The binder covers a mostly helical surface of YojE, a protein from Bacillaceae, where nonpolar and charged side chains lie side by side. It is a 92-residue minibinder that meets this surface with its third and fourth helices. All structures and binding outcomes here are predicted by computation, and none has been measured.

Target sequence: MSFDRSLLDAYRNLWSNRSLEASSDEMKTLCDAIERDLRDEHTHPRLRKKPEQKFFSAMKRISASGLSDQEKAALMDLHIKVAEERIVLT

Starting binder sequence: SALREMVKHMEKFYEELEKNRDSLTYEQAEKLLNELEEKLRKIAEKYGPRAMAQFDFIMRFFYLALAIFKTEGADGFIEFVKVLLDVMKSMQ

Folding the sequences together gives this model.
Amino acid sequence: MSFDRSLLDAYRNLWSNRSLEASSDEMKTLCDAIERDLRDEHTHPRLRKKPEQKFFSAMKRISASGLSDQEKAALMDLHIKVAEERIVLT
Amino acid sequence: SALREMVKHMEKFYEELEKNRDSLTYEQAEKLLNELEEKLRKIAEKYGPRAMAQFDFIMRFFYLALAIFKTEGADGFIEFVKVLLDVMKSMQ
């Protein structure tokens, strides 16, 4: 199992009610999913939370999970990269 | 190791925040974070590129945490700091 697939699987384990069908590019699938979560895209546009609040919720979810420490660190790092590269935090 | 030295300073940083939780302002949190940054930078520079990457990760996380102070107050900020501290402690 590749590192990218292992990390995508770890992210899937954070959620009880979301499924992610990987394309041929697991890292792209993962980063797109993180971005959608940080933008609160599963919520009606008028009710969406700010990316900062979503980021905080994501870090708490990762921290409270049963993932290994290496998996937690890798997912937290990736959330930071997605936030800095794709999302304007205000 | 670089990580162990950095974690020691992060622990002291967290303890200072907890001690002052009830009176902690955004400006005080920012000042303490800037002081931590200088200590961690010196450690990272001593150990090389891998330590510099860890330093960069920690500081980016903590400055995002500082933004949370504006909406969640001292309690949210301190909780966020604890999250990263616990992860880094388990990795040393």
């Amino acid at each position: 199992m590749s590192f990218d697939r292992s990390l995508l699987d770890a992210y899937r384990n954070l959620w009880s009610n979301r499924s992610l069908e990987a394309s041929s590019d697991e890292m792209k699938t993962l980063c797109d999913a993180i971005e959608r979560d940080l933008r609160d895209e599963h919520t009606h546009p008028r009710l969406r939370k700010k990316p900062e609040q979503k980021f905080f919720s994501a870090m708490k979810r990762i921290s409270a999970s049963g993932l290994s420490d290496q998996e937690k660190a890798a997912l937290m790092d990736l959330h930071i990269k997605v936030a800095e590269e794709r999302i304007v935090l205000t | 190791s670089a990580l162990r030295e950095m974690v020691k300073h992060m622990e002291k940083f967290y303890e200072e925040l907890e001690k002052n939780r009830d009176s902690l302002t955004y400006e005080q949190a920012e000042k303490l974070l800037n002081e931590l940054e200088e200590k961690l930078r010196k450690i990272a520079e001593k150990y090389g590129p891998r330590a510099m990457a860890q330093f960069d990760f920690i500081m980016r996380f903590f400055y995002l945490a500082l933004a949370i102070f504006k909406t969640e107050g001292a309690d949210g900020f301190i909780e966020f700091v604890k999250v990263l501290l616990d992860v880094m402690k388990s990795m040393q």

Each mutant carries one substitution in the binder and is compared with the running best, which at first is the starting design.

Ser90, in the binder's fourth helix, rests against the target's Asp69 and hydrogen-bonds to it. What happens to predicted affinity when S90G is introduced?

Predicted affinity rises sharply, and S90G is carried forward. Gly90 only grazes Asp69, but the binder's Met91 now meets that residue. Removing the serine may let the helix end settle more comfortably, outweighing the lost hydrogen bond.

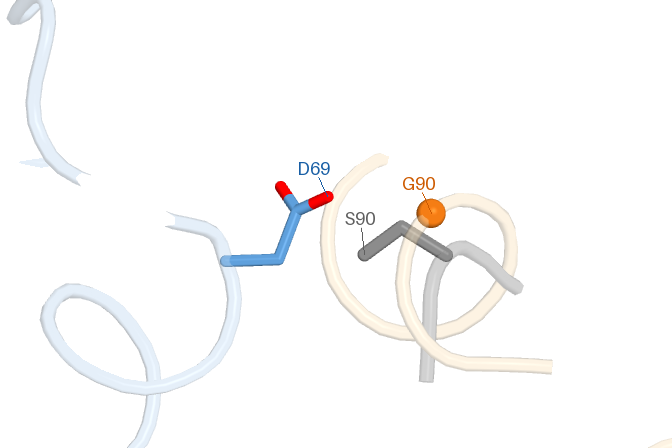
S90G beside the target's Asp69, with the old side chain in gray, the new residue in orange and the target's residues in blue. In every panel, a dashed line is a polar contact in that particular model; the text goes by what most predictions agree on, which may be fewer bonds.

Gly76, in the same binder helix, hardly reaches the target's Phe56. How is the computed favourability of binding affected by G76V?

It goes up, and this mutant becomes the running best. Val76 lies against Phe56, probably covering nonpolar surface that glycine leaves open. Elsewhere, binder Ile68 gains contact with target Glu52, and binder Glu72 forms a salt bridge with target Lys50.

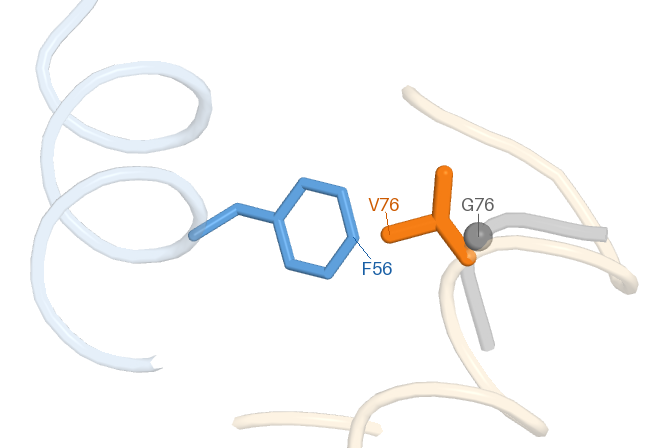
G76V with the target's Phe56.

The binder's Val76 now sits against the target's Phe56. Could V76E give the binder a tighter predicted hold?

No, the modelled hold is looser, so valine stays. Glu76 still touches Phe56, but a carboxylate is probably a poorer partner for an aromatic ring. The salt bridge from binder Glu72 to target Lys50 also disappears, as does contact between binder Phe57 and target Ala73.

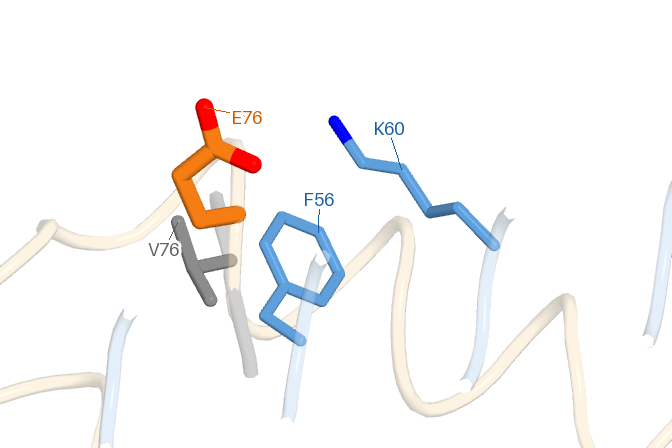
V76E with the target's Phe56 and Lys60.

Val83, further along the binder's fourth helix, contacts the target's Ser63. What happens to predicted affinity with V83I?

It rises, and V83I joins the running best. Ile83 keeps Ser63 and also reaches the target's Met59 and Lys60. Its extra carbon likely fills space beside the methionine and the nonpolar stem of the lysine.

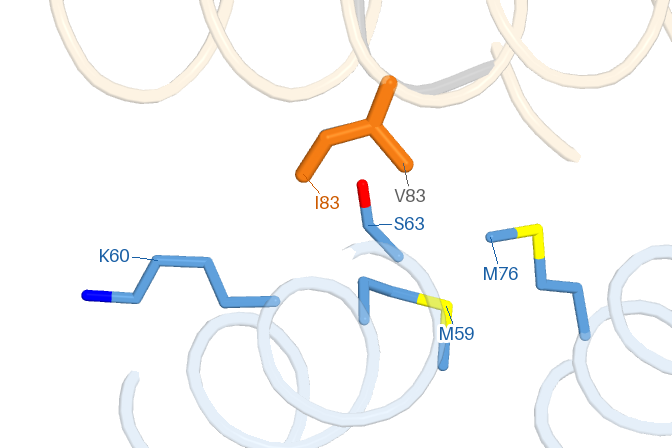
V83I with the target's Met59, Lys60, Ser63 and Met76.

Met91, near the end of the binder's fourth helix, lies across the target's Asp69, Gln70 and Ala73. How does M91H affect the computed favourability of binding?

It drops steeply, and methionine is kept. His91 retains only Gln70, and binder Val87 also loses touch with Asp69. The rigid ring may be unable to follow this surface as a flexible chain does, and it forms no hydrogen bond to the target in compensation.

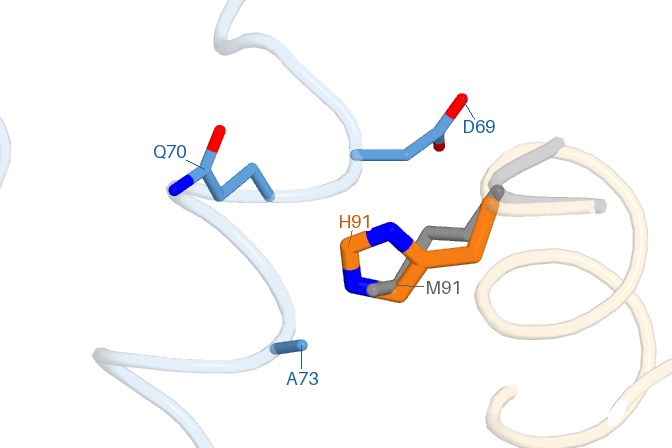
M91H with the target's Asp69, Gln70 and Ala73.

Arg60, in the binder's third helix, forms salt bridges with the target's Asp77 and Glu84 and leans on its Ile80. Could R60L tighten the predicted hold?

No, a much looser hold is predicted, and arginine remains. Leu60 touches Ile80 and Glu84 but cannot pair with either acid, and binder Ile68 loses target Leu89. The likely cost is the missing positive charge, which nonpolar contact does not replace.

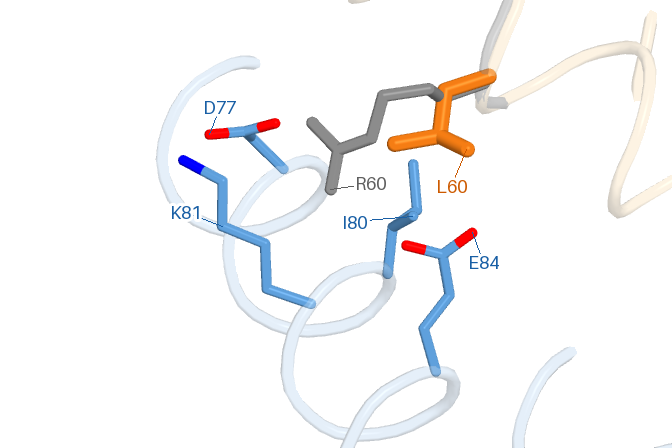
R60L with the target's Asp77, Ile80, Lys81 and Glu84.

Ile68, also in the binder's third helix, contacts the target's Glu52 and Phe55, along with Leu89 in a target loop. What happens to predicted affinity when I68A is introduced?

It falls, so the running best is unchanged. Ala68 makes no lasting contact with the target, while binder Leu64 loses Leu89 and binder Ile83 loses target Met59. Alanine seems too short to span the gap, and the effect appears to spread to other parts of the interface.

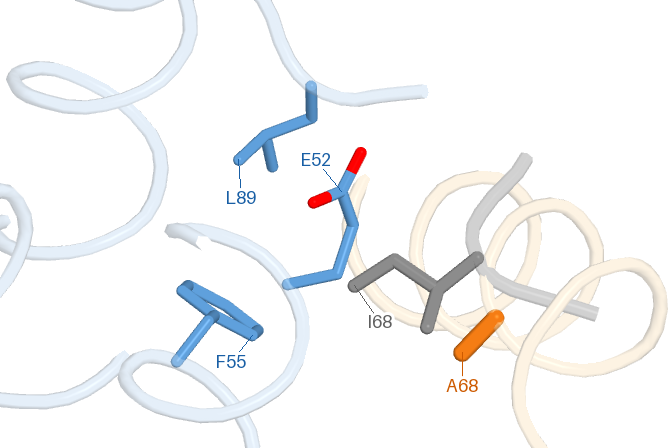
I68A with the target's Glu52, Phe55 and Leu89.

Val87, in the binder's fourth helix, nestles among the target's Asp69, Lys72, Ala73 and Met76. How is the computed favourability of binding affected by V87K?

It goes far down, and valine is retained. Lys87 hydrogen-bonds to the backbone of Asp69 and still meets Lys72 and Ala73, but loses Met76. The binder's Phe57 and Phe61 lose Met76 too, and Phe57 also parts from Ala73. A long, charged side chain probably disrupts this nonpolar cluster, and may be repelled by Lys72.

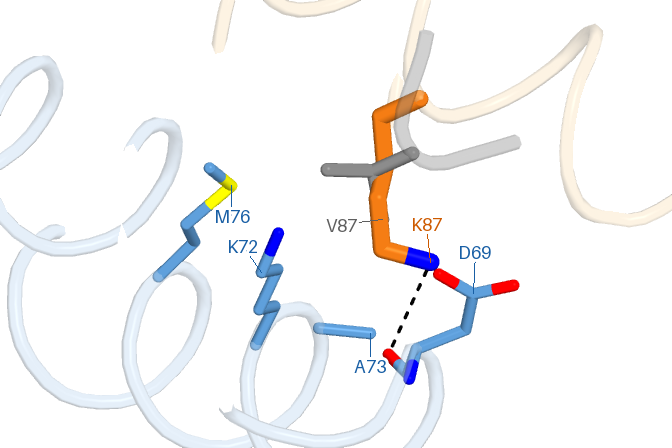
V87K with the target's Asp69, Lys72, Ala73 and Met76.

Phe80, in the binder's fourth helix, presses against the target's Phe55, Phe56 and Met59. Could F80W give a tighter predicted hold?

No, the modelled hold is far looser, so phenylalanine stays. Trp80 keeps both aromatic partners but loses Met59. Binder Ile83 also loses Met59, and binder Ile68 loses target Phe55 and Leu89. The larger ring plausibly wedges the surfaces apart, even though its chemistry suits the patch.

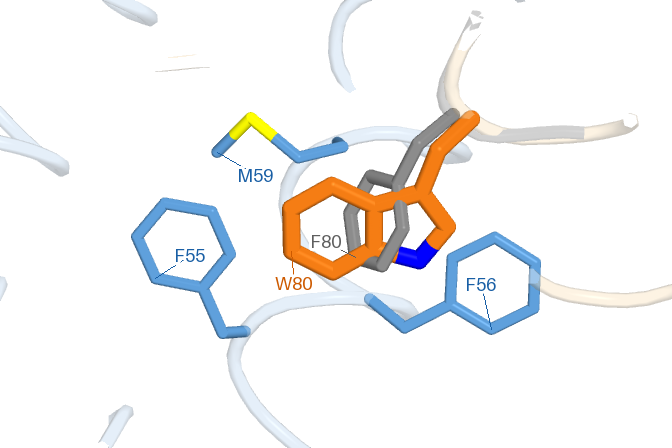
F80W with the target's Phe55, Phe56 and Met59.

Thr71, in the binder's third helix, only brushes the target's Glu52 and Thr90. What happens to predicted affinity with T71A?

It holds about steady, and the substitution is not carried forward. Ala71 rests against Glu52. This position seems peripheral, with the threonine contributing little that alanine cannot supply.

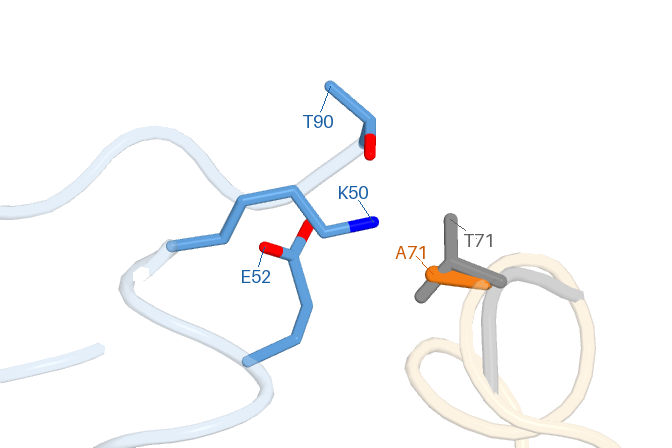
T71A with the target's Lys50, Glu52 and Thr90.

The running best still has Met91 against the target's Asp69, Gln70 and Ala73. How does M91N affect the computed favourability of binding?

It is essentially unaffected, and methionine remains. Asn91 touches Asp69 and Gln70 and hydrogen-bonds to the backbone of both. As with histidine, the Ala73 contact goes and binder Val87 loses Asp69, so those losses alone cannot explain the histidine result. Asparagine's hydrogen bonds may make up for the packing it gives away.

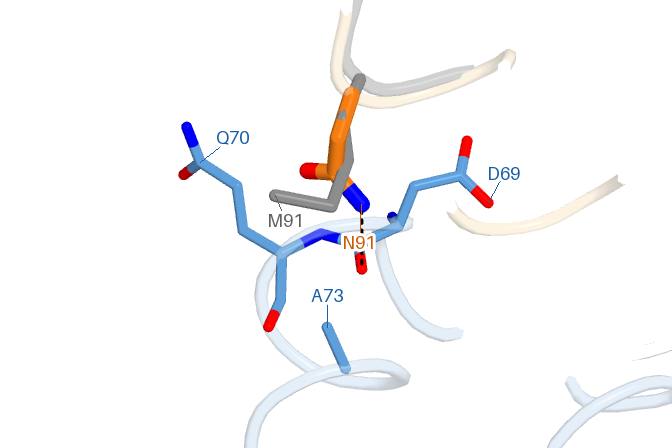
M91N with the target's Asp69, Gln70 and Ala73.

Phe57, in the binder's third helix, covers the target's Ala73, Met76, Asp77 and Ile80. Could F57R tighten the predicted hold?

No, a looser hold is predicted, and the mutant is set aside. Arg57 touches only Asp77, without forming a salt bridge. Binder Arg60 loses Ile80 and binder Val87 loses Met76, although binder Leu84 picks up Met76. Despite the nearby acid, this site appears to favor nonpolar coverage.

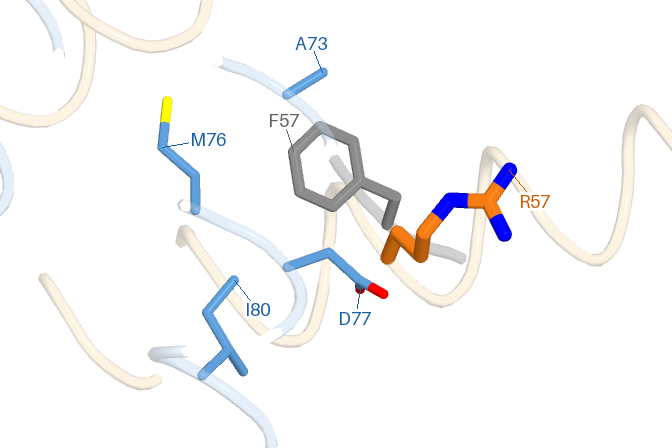
F57R with the target's Ala73, Met76, Asp77 and Ile80.

The binder's Ile83 reaches from the fourth helix to the target's Met59, Lys60 and Ser63. What happens to predicted affinity when I83D is introduced?

It falls sharply, so isoleucine is kept. Asp83 makes only glancing contact with Lys60, and binder Met91 loses target Gln70. An acid near a lysine might look attractive, but valine, isoleucine and aspartate together suggest that nonpolar reach matters more here.

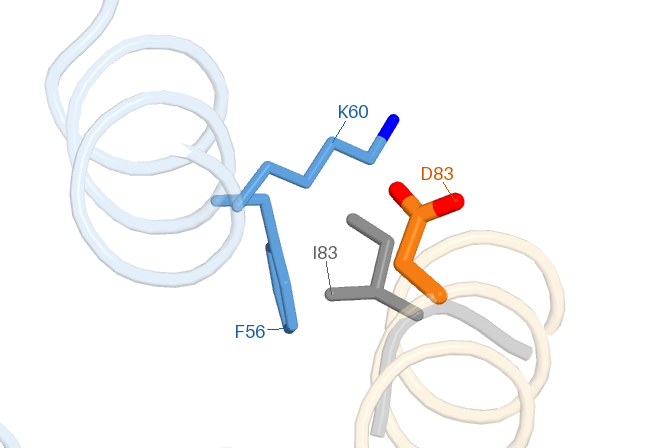
I83D with the target's Phe56 and Lys60, the old binder laid onto the new pose.

Leu64, in the binder's third helix, contacts the target's Phe55, Ile80 and Leu89. How is the computed favourability of binding affected by L64M?

It barely changes, and leucine stays. Met64 keeps only Phe55, and binder Ile68 loses Leu89. Methionine preserves the nonpolar character, but the contacts do not explain why these losses cost so little.

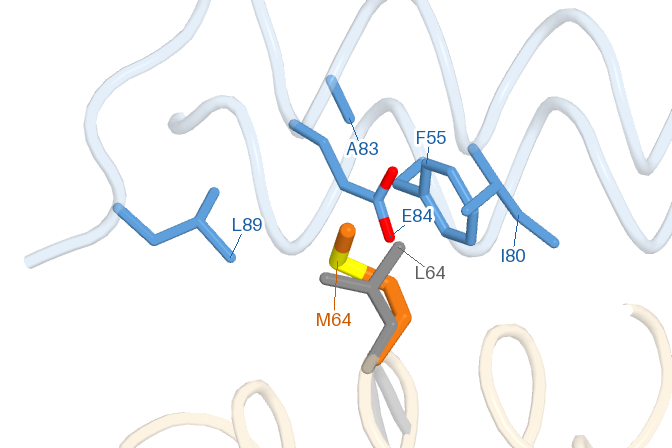
L64M with the target's Phe55, Ile80, Ala83, Glu84 and Leu89.

The binder's Phe57 still lies over the target's Ala73, Met76, Asp77 and Ile80. Could F57N give a tighter predicted hold?

No, the modelled hold is much looser, and phenylalanine remains. Asn57 scarcely reaches Asp77. Binder Leu84 gains Met76, but binder Arg60 loses its salt bridge to Asp77, and the binder's Ile68 and Met91 lose the target's Leu89 and Gln70, respectively. Like arginine, asparagine leaves the nonpolar patch without its ring, and being shorter it probably fills even less of the space.

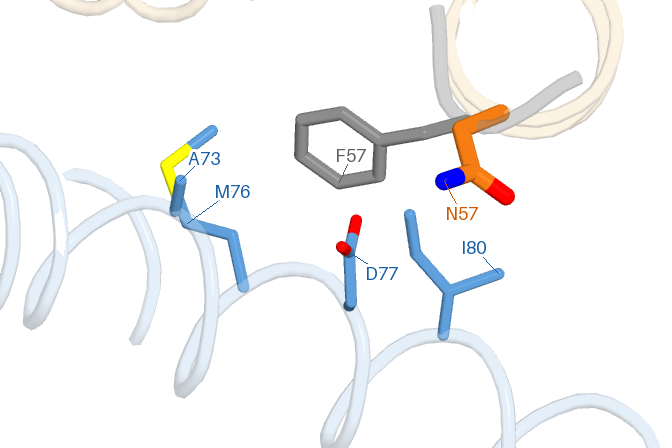
F57N with the target's Ala73, Met76, Asp77 and Ile80.

Glu79, in the binder's fourth helix, lies alongside the target's Phe56. What happens to predicted affinity with E79V?

It stays about the same, and the running best keeps glutamate. Val79 also touches Phe56. Either side chain apparently supplies enough contact, and charge seems to matter less here than at binder position 76.

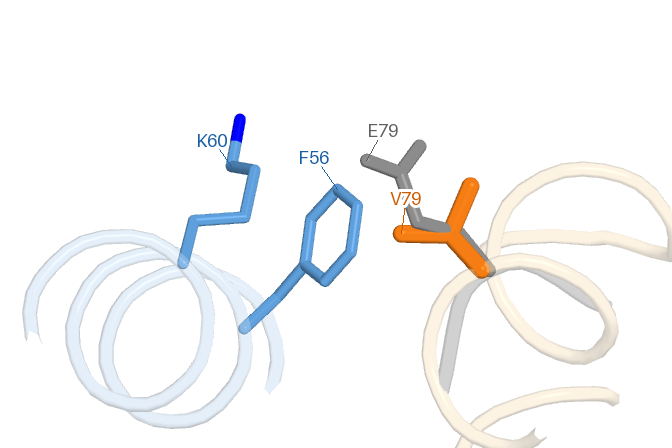
E79V with the target's Phe56 and Lys60.

The best design overall combines S90G, G76V and V83I. It is predicted to bind far better than the starting design, and its interface is modelled with confidence.

Its sequence: SALREMVKHMEKFYEELEKNRDSLTYEQAEKLLNELEEKLRKIAEKYGPRAMAQFDFIMRFFYLALAIFKTEGADVFIEFVKILLDVMKGMQ

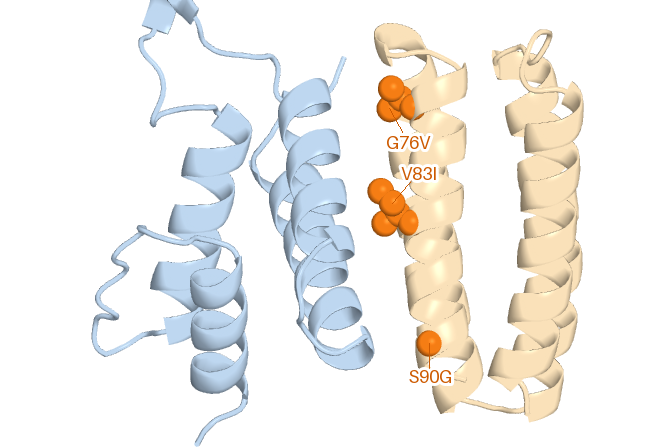
The whole final complex, with the target in pale blue, the binder in pale orange and the side chains that differ from the start as orange spheres.

Against this surface of YojE, the predictions favor a closely fitted nonpolar face supported by a well-placed positive charge. On the binder's third helix, they favor phenylalanine at 57 over the target's Met76 and Ile80, arginine at 60 paired with the target's Asp77 and Glu84, and isoleucine at 68 reaching the target's Phe55 and Leu89. The binder's Phe61 and Leu64 complete that face, although Phe61 is never varied and position 64 also accepts methionine.

On the fourth helix, the predictions favor valine at 76 against the target's Phe56, phenylalanine at 80 and isoleucine at 83 around the target's Met59, and valine at 87 beside the target's Met76. Glycine is preferred to serine at 90. Position 91 accepts either methionine's packing or asparagine's hydrogen bonds to the target backbone, while 71 and 79 tolerate the substitutions tried.

The predictions disfavor charged or polar replacements at binder positions 57, 76, 83 and 87, loss of the charge at 60, a shortened side chain at 68, tryptophan at 80 and histidine at 91. A new hydrogen bond or a nearby opposite charge is not enough to improve predicted binding when the surrounding fit suffers.